# Mutating a minibinder against a Lachnospiraceae sigma factor

The target was a sigma factor from Lachnospiraceae, possibly a single domain of it.

Target sequence: MTKEQLGSLILDSERQLYSTAKTILFSDYDCADAIQETIVKAFSNVGTLKNDNYARTWLIRILINECYSLVRKSSKFIPLENLADRQEPESEKQRITVNCIQP

Starting binder: MTKEEFVEALRSMSSEMIASILRDFYKVVKKIVRNKSLSLDEKYELVDEAIEEIFEKYGINDPKNKTAIRAALRRKAMQYGL

Predicted structure:
Amino acid sequence: MTKEQLGSLILDSERQLYSTAKTILFSDYDCADAIQETIVKAFSNVGTLKNDNYARTWLIRILINECYSLVRKSSKFIPLENLADRQEPESEKQRITVNCIQP
Amino acid sequence: MTKEEFVEALRSMSSEMIASILRDFYKVVKKIVRNKSLSLDEKYELVDEAIEEIFEKYGINDPKNKTAIRAALRRKAMQYGL
């Protein structure tokens, strides 16, 4: 994959990158940090992708790894009670909030 | 900015240069966006100043490339909360 193709993919994926980060991270600031680091790492490693058919999956995998790195640094207590509770704390907004931040 | 204009500007830069520009820009725009003492107009002006500093630092002089890169960086600033 060329850097030009990667740039086009990033533009086409911006909404998906943000919505994916919001499912994992609590704050918009953390989402921006994760997306920024994802884009930087993608350009640094653009030459390593062998099959362009997997480019979007590859980009999303980088993002998910960055998001979980931030989750590990900010909280080690994602309560198992919340995961076992079928009700989830509420809407998608509240789920995103619970996912990312523990006081 | 069209997708084609963005892609053309990327052609003029190495992947390392693109990554470095994005790091430098984010460090500055992060502080601008998160500064509660600034009005929205002041934030836009500071973002544009940061973009001009990037053009100087990285030797970006071609007007077509400057137009495309400026549009892309402004778009990134909006995504960071501007």
């Amino acid at each position: 994959m060329t850097k030009e193709q990667l740039g086009s993919l990033i533009l086409d994926s911006e909404r998906q990158l943000y919505s994916t980060a919001k499912t994992i991270l609590f704050s918009d600031y953390d989402c921006a940090d994760a997306i920024q680091e994802t884009i930087v790492k993608a350009f640094s490693n653009v030459g390593t992708l062998k099959n362009d058919n997997y480019a979007r999956t590859w980009l999303i995998r980088i993002l998910i790894n960055e998001c979980y790195s931030l989750v590990r640094k900010s909280s080690k207590f994602i309560p198992l009670e919340n995961l076992a509770d079928r009700q989830e704390p509420e809407s998608e907004k509240q789920r995103i909030t619970v996912n990312c931040i523990q006081p | 900015m069209t997708k084609e204009e963005f892609v053309e500007a990327l052609r003029s830069m190495s992947s390392e240069m693109i990554a470095s520009i994005l790091r430098d820009f984010y460090k500055v725009v992060k502080k601008i966006v998160r500064n509660k003492s600034l009005s929205l107009d002041e934030k836009y002006e500071l973002v544009d100043e940061a973009i001009e500093e990037i053009f100087e630092k990285y030797g970006i002089n071609d007007p077509k490339n400057k137009t495309a890169i400026r549009a892309a960086l402004r778009r990134k600033a909006m995504q960071y909360g501007l």

All structures and binding outcomes here were predicted by computer, not measured.

## Step 1: S to N at position 15, R to L at position 75

Binder S15, in helix 2, grazed target K3, F43 and V46, while R75, in helix 4, formed a salt bridge with target E14. Against the working design, still the starting sequence, the variant lost heavily on predicted affinity. It had no reliable pose. Leucine cannot form that bridge, a plausible cost, though asparagine may also have contributed.

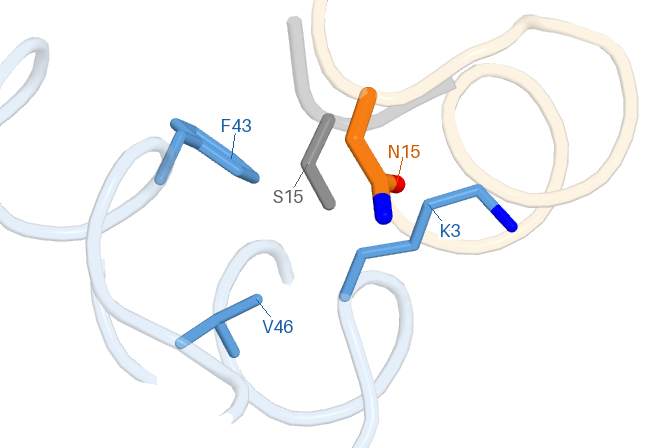
S to N at position 15, overlaid on the earlier pose near target K3, F43 and V46, with the old side chain gray, the new orange and target residues blue. The close-ups each come from a single predicted structure, whose polar contacts are dashed; some don't hold up in repeat predictions, and the text doesn't count them.

## Step 2: Y to W at position 26, R to E at position 75

Binder Y26, in helix 2, lay against target A32, D33 and Q36 and hydrogen-bonded to D33; R75 paired with target E14. Compared with the working design, this binder showed a loss of predicted affinity. W26 kept the packing but not the bond to target D33's backbone, and E75 made no lasting contact. Despite a new bridge from binder R23 to target E37, placing an acid near E14 was probably unfavorable.

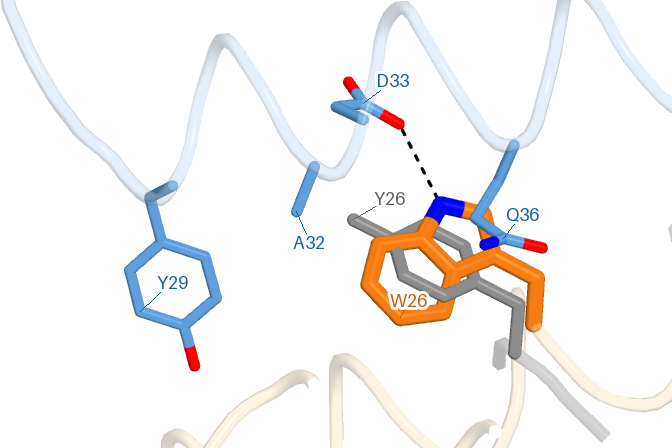
Y to W at position 26, with target Y29, A32, D33 and Q36.

## Step 3: A to L at position 19, K to E at position 76

Binder A19, in helix 2, lightly touched target V40 and S44, and K76, in helix 4, brushed target I35 and I39. The mutations greatly weakened the predicted association. No dependable pose emerged. Leucine may have crowded a tight spot, or glutamate may have suited the hydrophobic neighbors poorly.

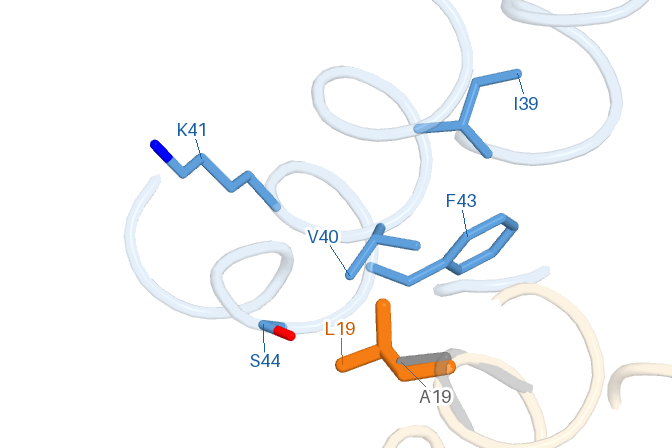
A to L at position 19, overlaid on the earlier pose near target V40, F43 and S44.

## Step 4: E to N at position 16, Y to K at position 26

In binder helix 2, E16 had no stable partner, while Y26 rested on target A32, D33 and Q36. With both mutations applied, predicted binding was sharply reduced. The complex could not be modelled with confidence. Perhaps this version of the binder depended on the ring's packing, but the two changes could not be separated.

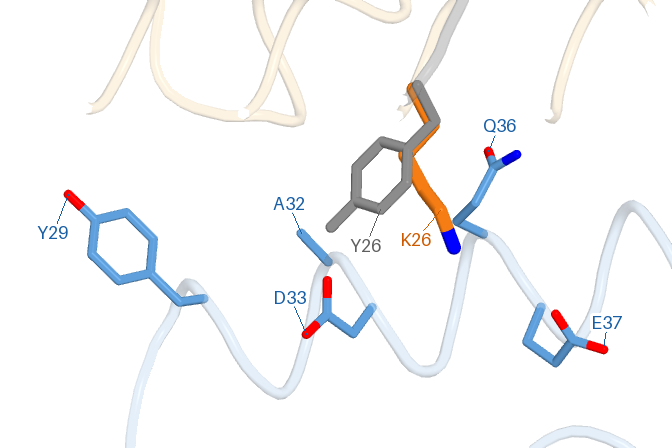
Y to K at position 26, overlaid on the earlier pose near target D33, Q36 and E37.

## Step 5: A to M at position 19, L to A at position 22

Binder A19 skimmed target V40 and S44; L22, a helical turn away, packed against target F43 and made a backbone hydrogen bond with Q36. The pair likely made a far looser binder, by prediction. Its placement was uncertain. Alanine would cover less of target F43, and methionine may not have fitted at position 19.

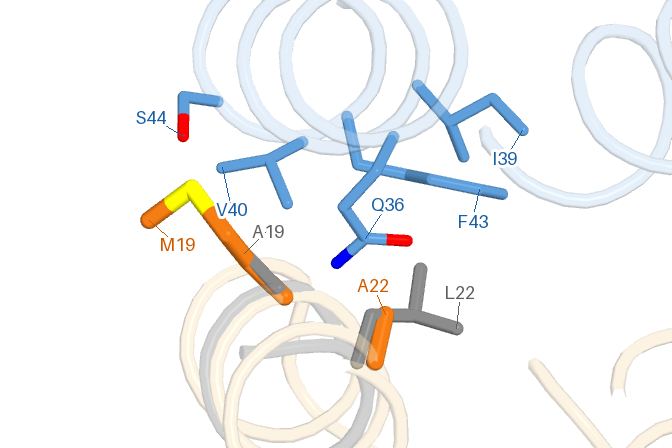
A to M at position 19 and L to A at position 22, overlaid on the earlier pose near target Q36, V40 and F43.

## Step 6: R to K at position 11, E to R at position 45

Binder R11, in helix 1, leaned on target E4, and E45, in helix 3, had no consistent target contact. The variant won on predicted affinity and became the working design. K11 still lay against target E4, R45 found no partner, and binder R34 gained a hydrogen bond to target Y29's backbone. The contacts explained little, though added positive charge may have suited the target's acidic face.

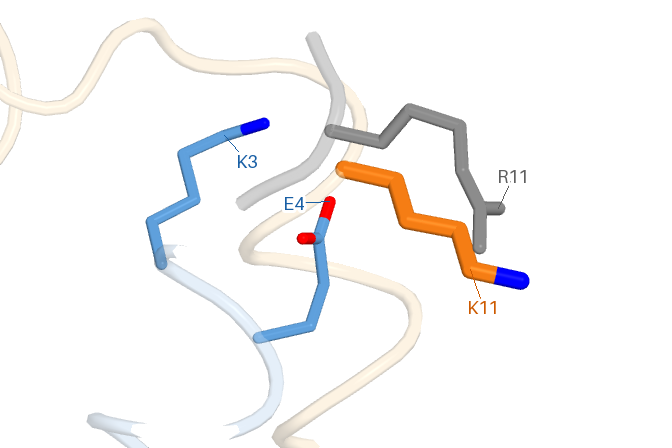
R to K at position 11, with target K3 and E4.

## Step 7: R to S at position 23, R to K at position 34

In binder helix 2, R23 grazed target Q36, E37 and V40, while R34 packed and hydrogen-bonded with target Y29 and formed a salt bridge with D33. This binder showed a large loss of predicted affinity. No trustworthy pose resulted. Serine removed a charge near target E37, and lysine lacks arginine's broad hydrogen-bonding group; either could have mattered.

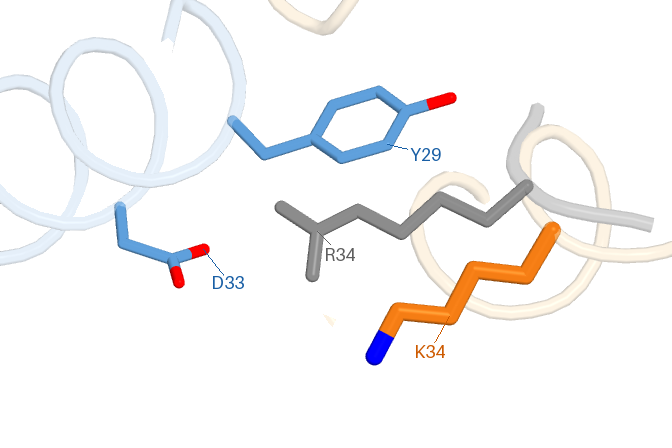
R to K at position 34, overlaid on the earlier pose near target Y29 and D33.

## Step 8: L to N at position 40, R to L at position 75

Binder L40, in helix 3, made no steady target contact, whereas R75 bridged to target E14. Relative to the working design, the mutations weakened the predicted association severely. Neither new residue engaged the target, and binder L10 and S15 slipped off target E4 and K3, respectively. Every replacement of R75 had accompanied a setback, suggesting that its bridge mattered, although none was tested alone.

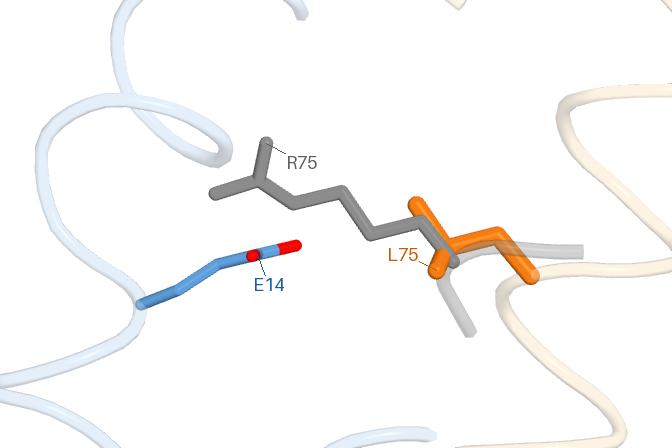
R to L at position 75, with target E14.

## Step 9: Q to E at position 79, Y to H at position 80

In binder helix 4, Q79 hydrogen-bonded to target E14, and Y80 lay on target A32 and Q36, also bonding to the latter. With these mutations, modelled binding was much reduced. The pose was unresolved. Glutamate might have repelled target E14, while histidine offered less packing surface.

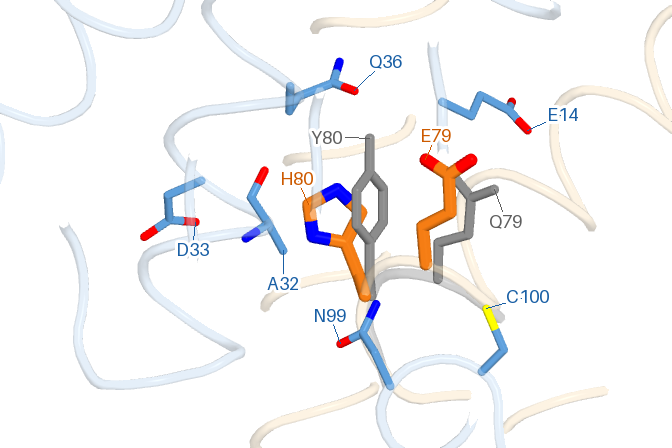
Q to E at position 79 and Y to H at position 80, overlaid on the earlier pose near target E14, A32 and Q36.

## Step 10: S to R at position 15, R to K at position 23

Binder S15 now sat against target K3, and R23 lightly met target Q36, E37 and V40. The changes were predicted to make a much looser binder. No convincing pose was found. Arginine at position 15 may have been too large or been repelled by target K3, though the conservative change at 23 could not be cleared.

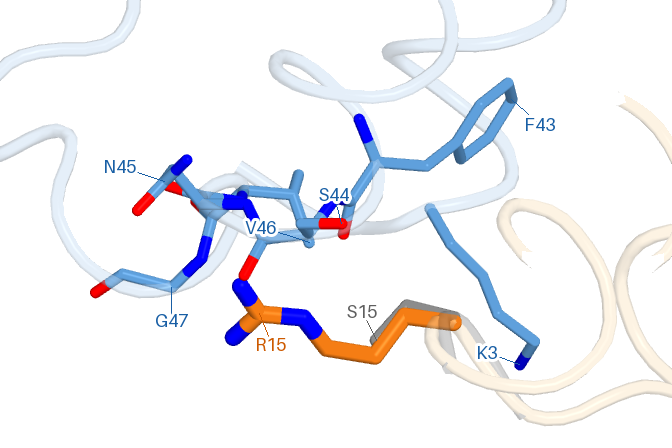
S to R at position 15, overlaid on the earlier pose near target K3, F43 and V46.

## Step 11: S to Y at position 15, R to M at position 23

Binder S15 adjoined target K3, and R23 lay near target Q36, E37 and V40. Against the working design, the variant lost by a wide margin on computed affinity. It too lacked a reliable pose. Larger residues at position 15 had consistently fared badly, suggesting limited room, but methionine also removed a charge beside target E37.

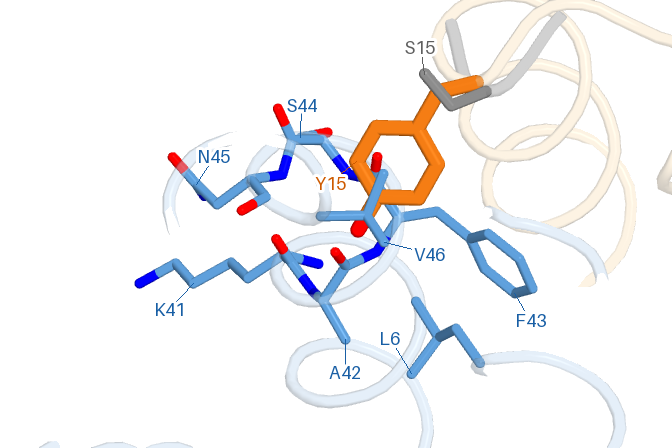
S to Y at position 15, overlaid on the earlier pose near target F43, S44 and V46.

## Step 12: L to H at position 10, L to F at position 22

Binder L10, in helix 1, rested on target E4, and L22 contacted target F43 and Q36. The resulting binder showed a steep drop in predicted affinity. Its position remained uncertain. Histidine added polarity and phenylalanine bulk; with the earlier alanine result, this hinted that leucine was the size position 22 needed.

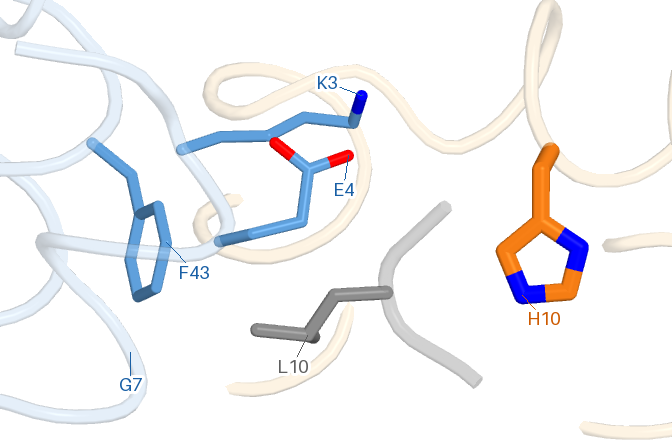
L to H at position 10, overlaid on the earlier pose near target E4, G7 and F43.

## Step 13: R to Y at position 23, M to L at position 78

Binder R23 brushed target Q36, E37 and V40; M78, in helix 4, had no lasting target contact. The mutations greatly weakened the modelled association. No pose was dependable. Serine, lysine, methionine and tyrosine at position 23 had all appeared in poor variants, so arginine probably mattered more than its light contacts implied.

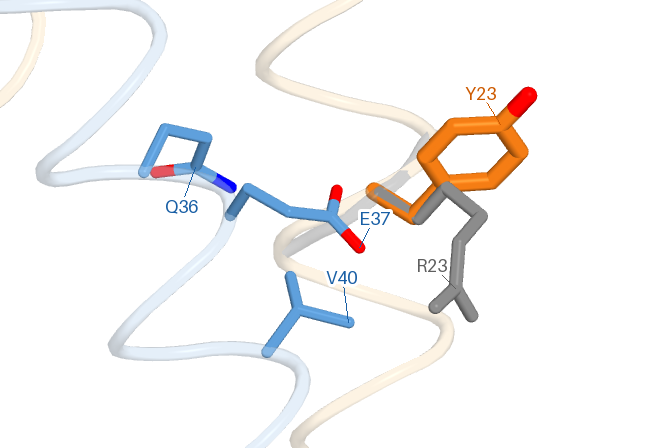
R to Y at position 23, overlaid on the earlier pose near target Q36, E37 and V40.

## Step 14: E to N at position 16, A to Y at position 72

Neither binder E16 nor A72, in helix 4, touched the target consistently. With both mutations applied, predicted binding was greatly enhanced, and they entered the working design. Y72 packed against target L11, and N16 grazed target S44. Binder K3 also reached target L11, and binder L10 moved from target E4 to F43. Better coverage of hydrophobic surface was a likely reason, though the credit could not be divided.

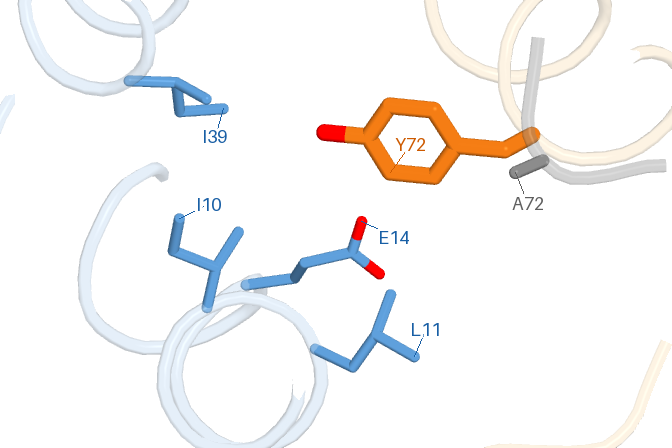
A to Y at position 72, with target I10, L11, E14 and I39.

## Step 15: Y to K at position 26, K to L at position 76

Binder Y26 now lay on target Q36 and V40, while K76 skimmed target E14, I35 and I39. The pair was predicted to make a tighter binder and was carried forward. K26 formed salt bridges with target D33 and E37, and L76 packed against target Q36 with a backbone hydrogen bond. Lysine plausibly complemented the acidic patch. Its poor showing in step 4 suggested that it needed support, perhaps from Y72 or L76.

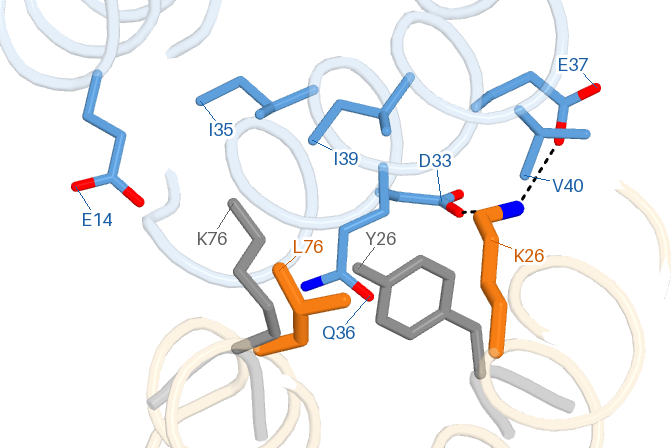
Y to K at position 26 and K to L at position 76, with target D33, Q36 and E37.

## Step 16: N to E at position 16, Y to I at position 72

Binder N16 lightly touched target S44, and Y72 covered target L11. Against the working design, the variant lost on predicted affinity. E16 had no stable contact, and I72 only just reached target L11. This supported a role for the ring's reach, although the restored negative charge may have contributed.

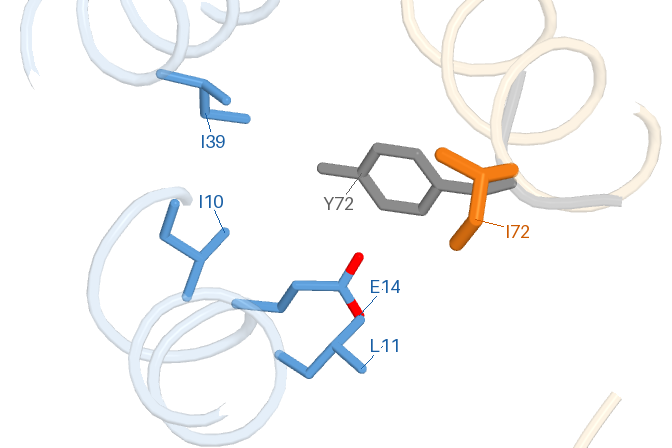
Y to I at position 72, with target I10, L11, E14 and I39.

## Step 17: A to W at position 19, R to V at position 34

Binder A19 now nestled against target F43 and S44, and R34 lay on target Y29. This binder showed a large loss of computed affinity. The pose shifted: W19 met target V40, V34 lost contact, and binder helix 1 gave up packing on target G7 and S8. Like leucine and methionine, tryptophan probably needed more room than position 19 offered.

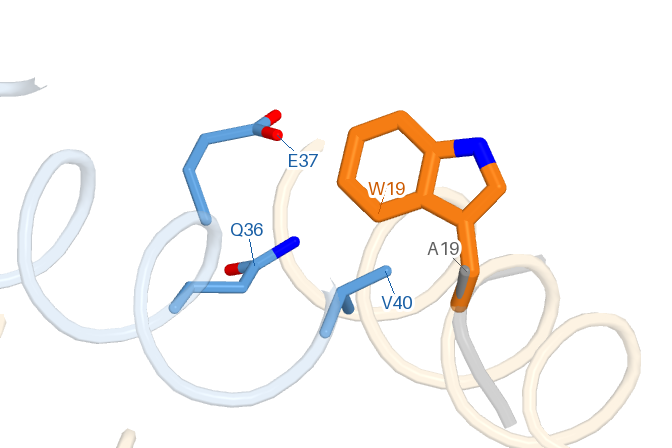
A to W at position 19, with the old binder overlaid on the new pose near target Q36, E37 and V40.

## Step 18: I to L at position 18, L to F at position 76

Binder I18, in helix 2, packed against target K3 and F43; L76 packed and hydrogen-bonded with target Q36. The mutations sharply weakened the predicted association. L18 kept only target F43, and F76 stayed on target Q36 without the backbone bond. These modest changes did not readily explain so large a drop.

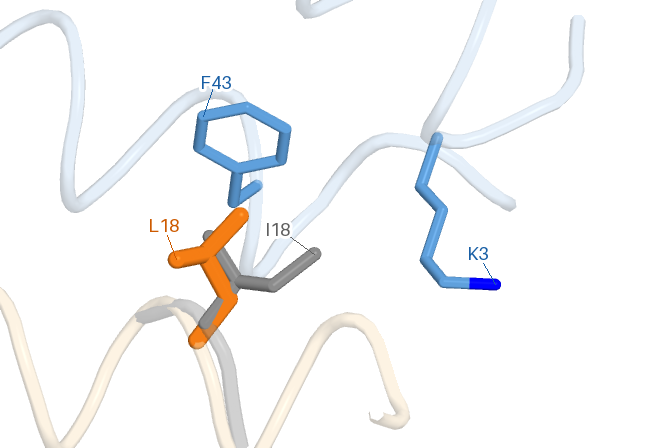
I to L at position 18, with target K3 and F43.

## Step 19: M to A at position 13, L to F at position 76

Binder M13, in the loop after helix 1, made a backbone hydrogen bond with target K3, and L76 engaged target Q36. With these mutations, predicted binding was greatly reduced. A13 kept its bond, while F76 again lost the one to target Q36. The repetition pointed to phenylalanine fitting poorly, although M13 might also have supported the fold.

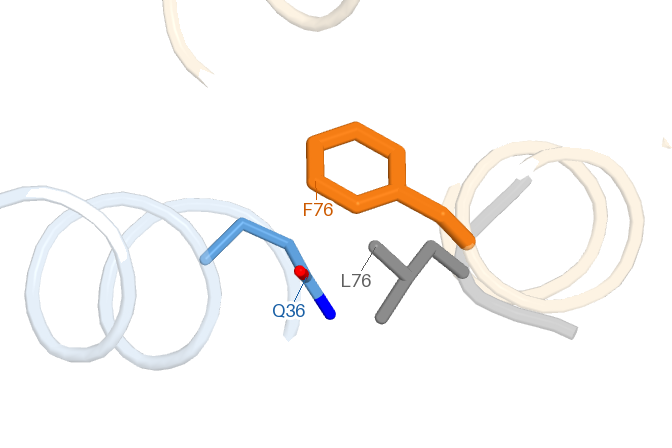
L to F at position 76, with target Q36.

## The final design

The best design came from step 15. It combined K11, N16, K26, R45, Y72 and L76, had a confidently modelled interface, and was predicted to bind far better than the start.

Final binder: MTKEEFVEALKSMSSNMIASILRDFKKVVKKIVRNKSLSLDEKYRLVDEAIEEIFEKYGINDPKNKTAIRAYLRRLAMQYGL

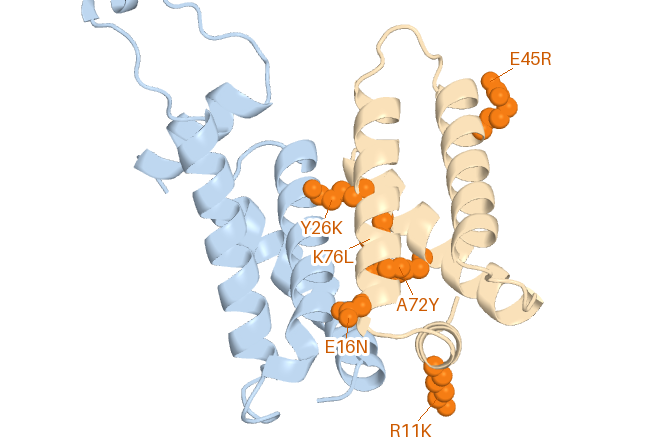
The final complex, with the target pale blue, the binder pale orange and side chains that differ from the start as orange spheres.

## What the predictions favored

The predictions favored hydrophobic cover for target F43, from binder L10, I18, A19 and L22, and for target L11, from binder F6 and an aromatic Y72. Target acids called for basic partners: binder K3 for D12, R75 for E14, K30 for D33, R23 for E37 and, in the later design, K26 for both D33 and E37. Binder L76, Q79 and Y80 held target Q36 through packing and hydrogen bonds, while binder R34 and Y80 covered target Y29.

They disfavored larger side chains at binder positions 15 and 19, resizing L22, replacing R23, R34 or R75, phenylalanine at 76, and acids near target E14. Because mutations always came in pairs, these preferences remained inferences, strongest where different pairings agreed.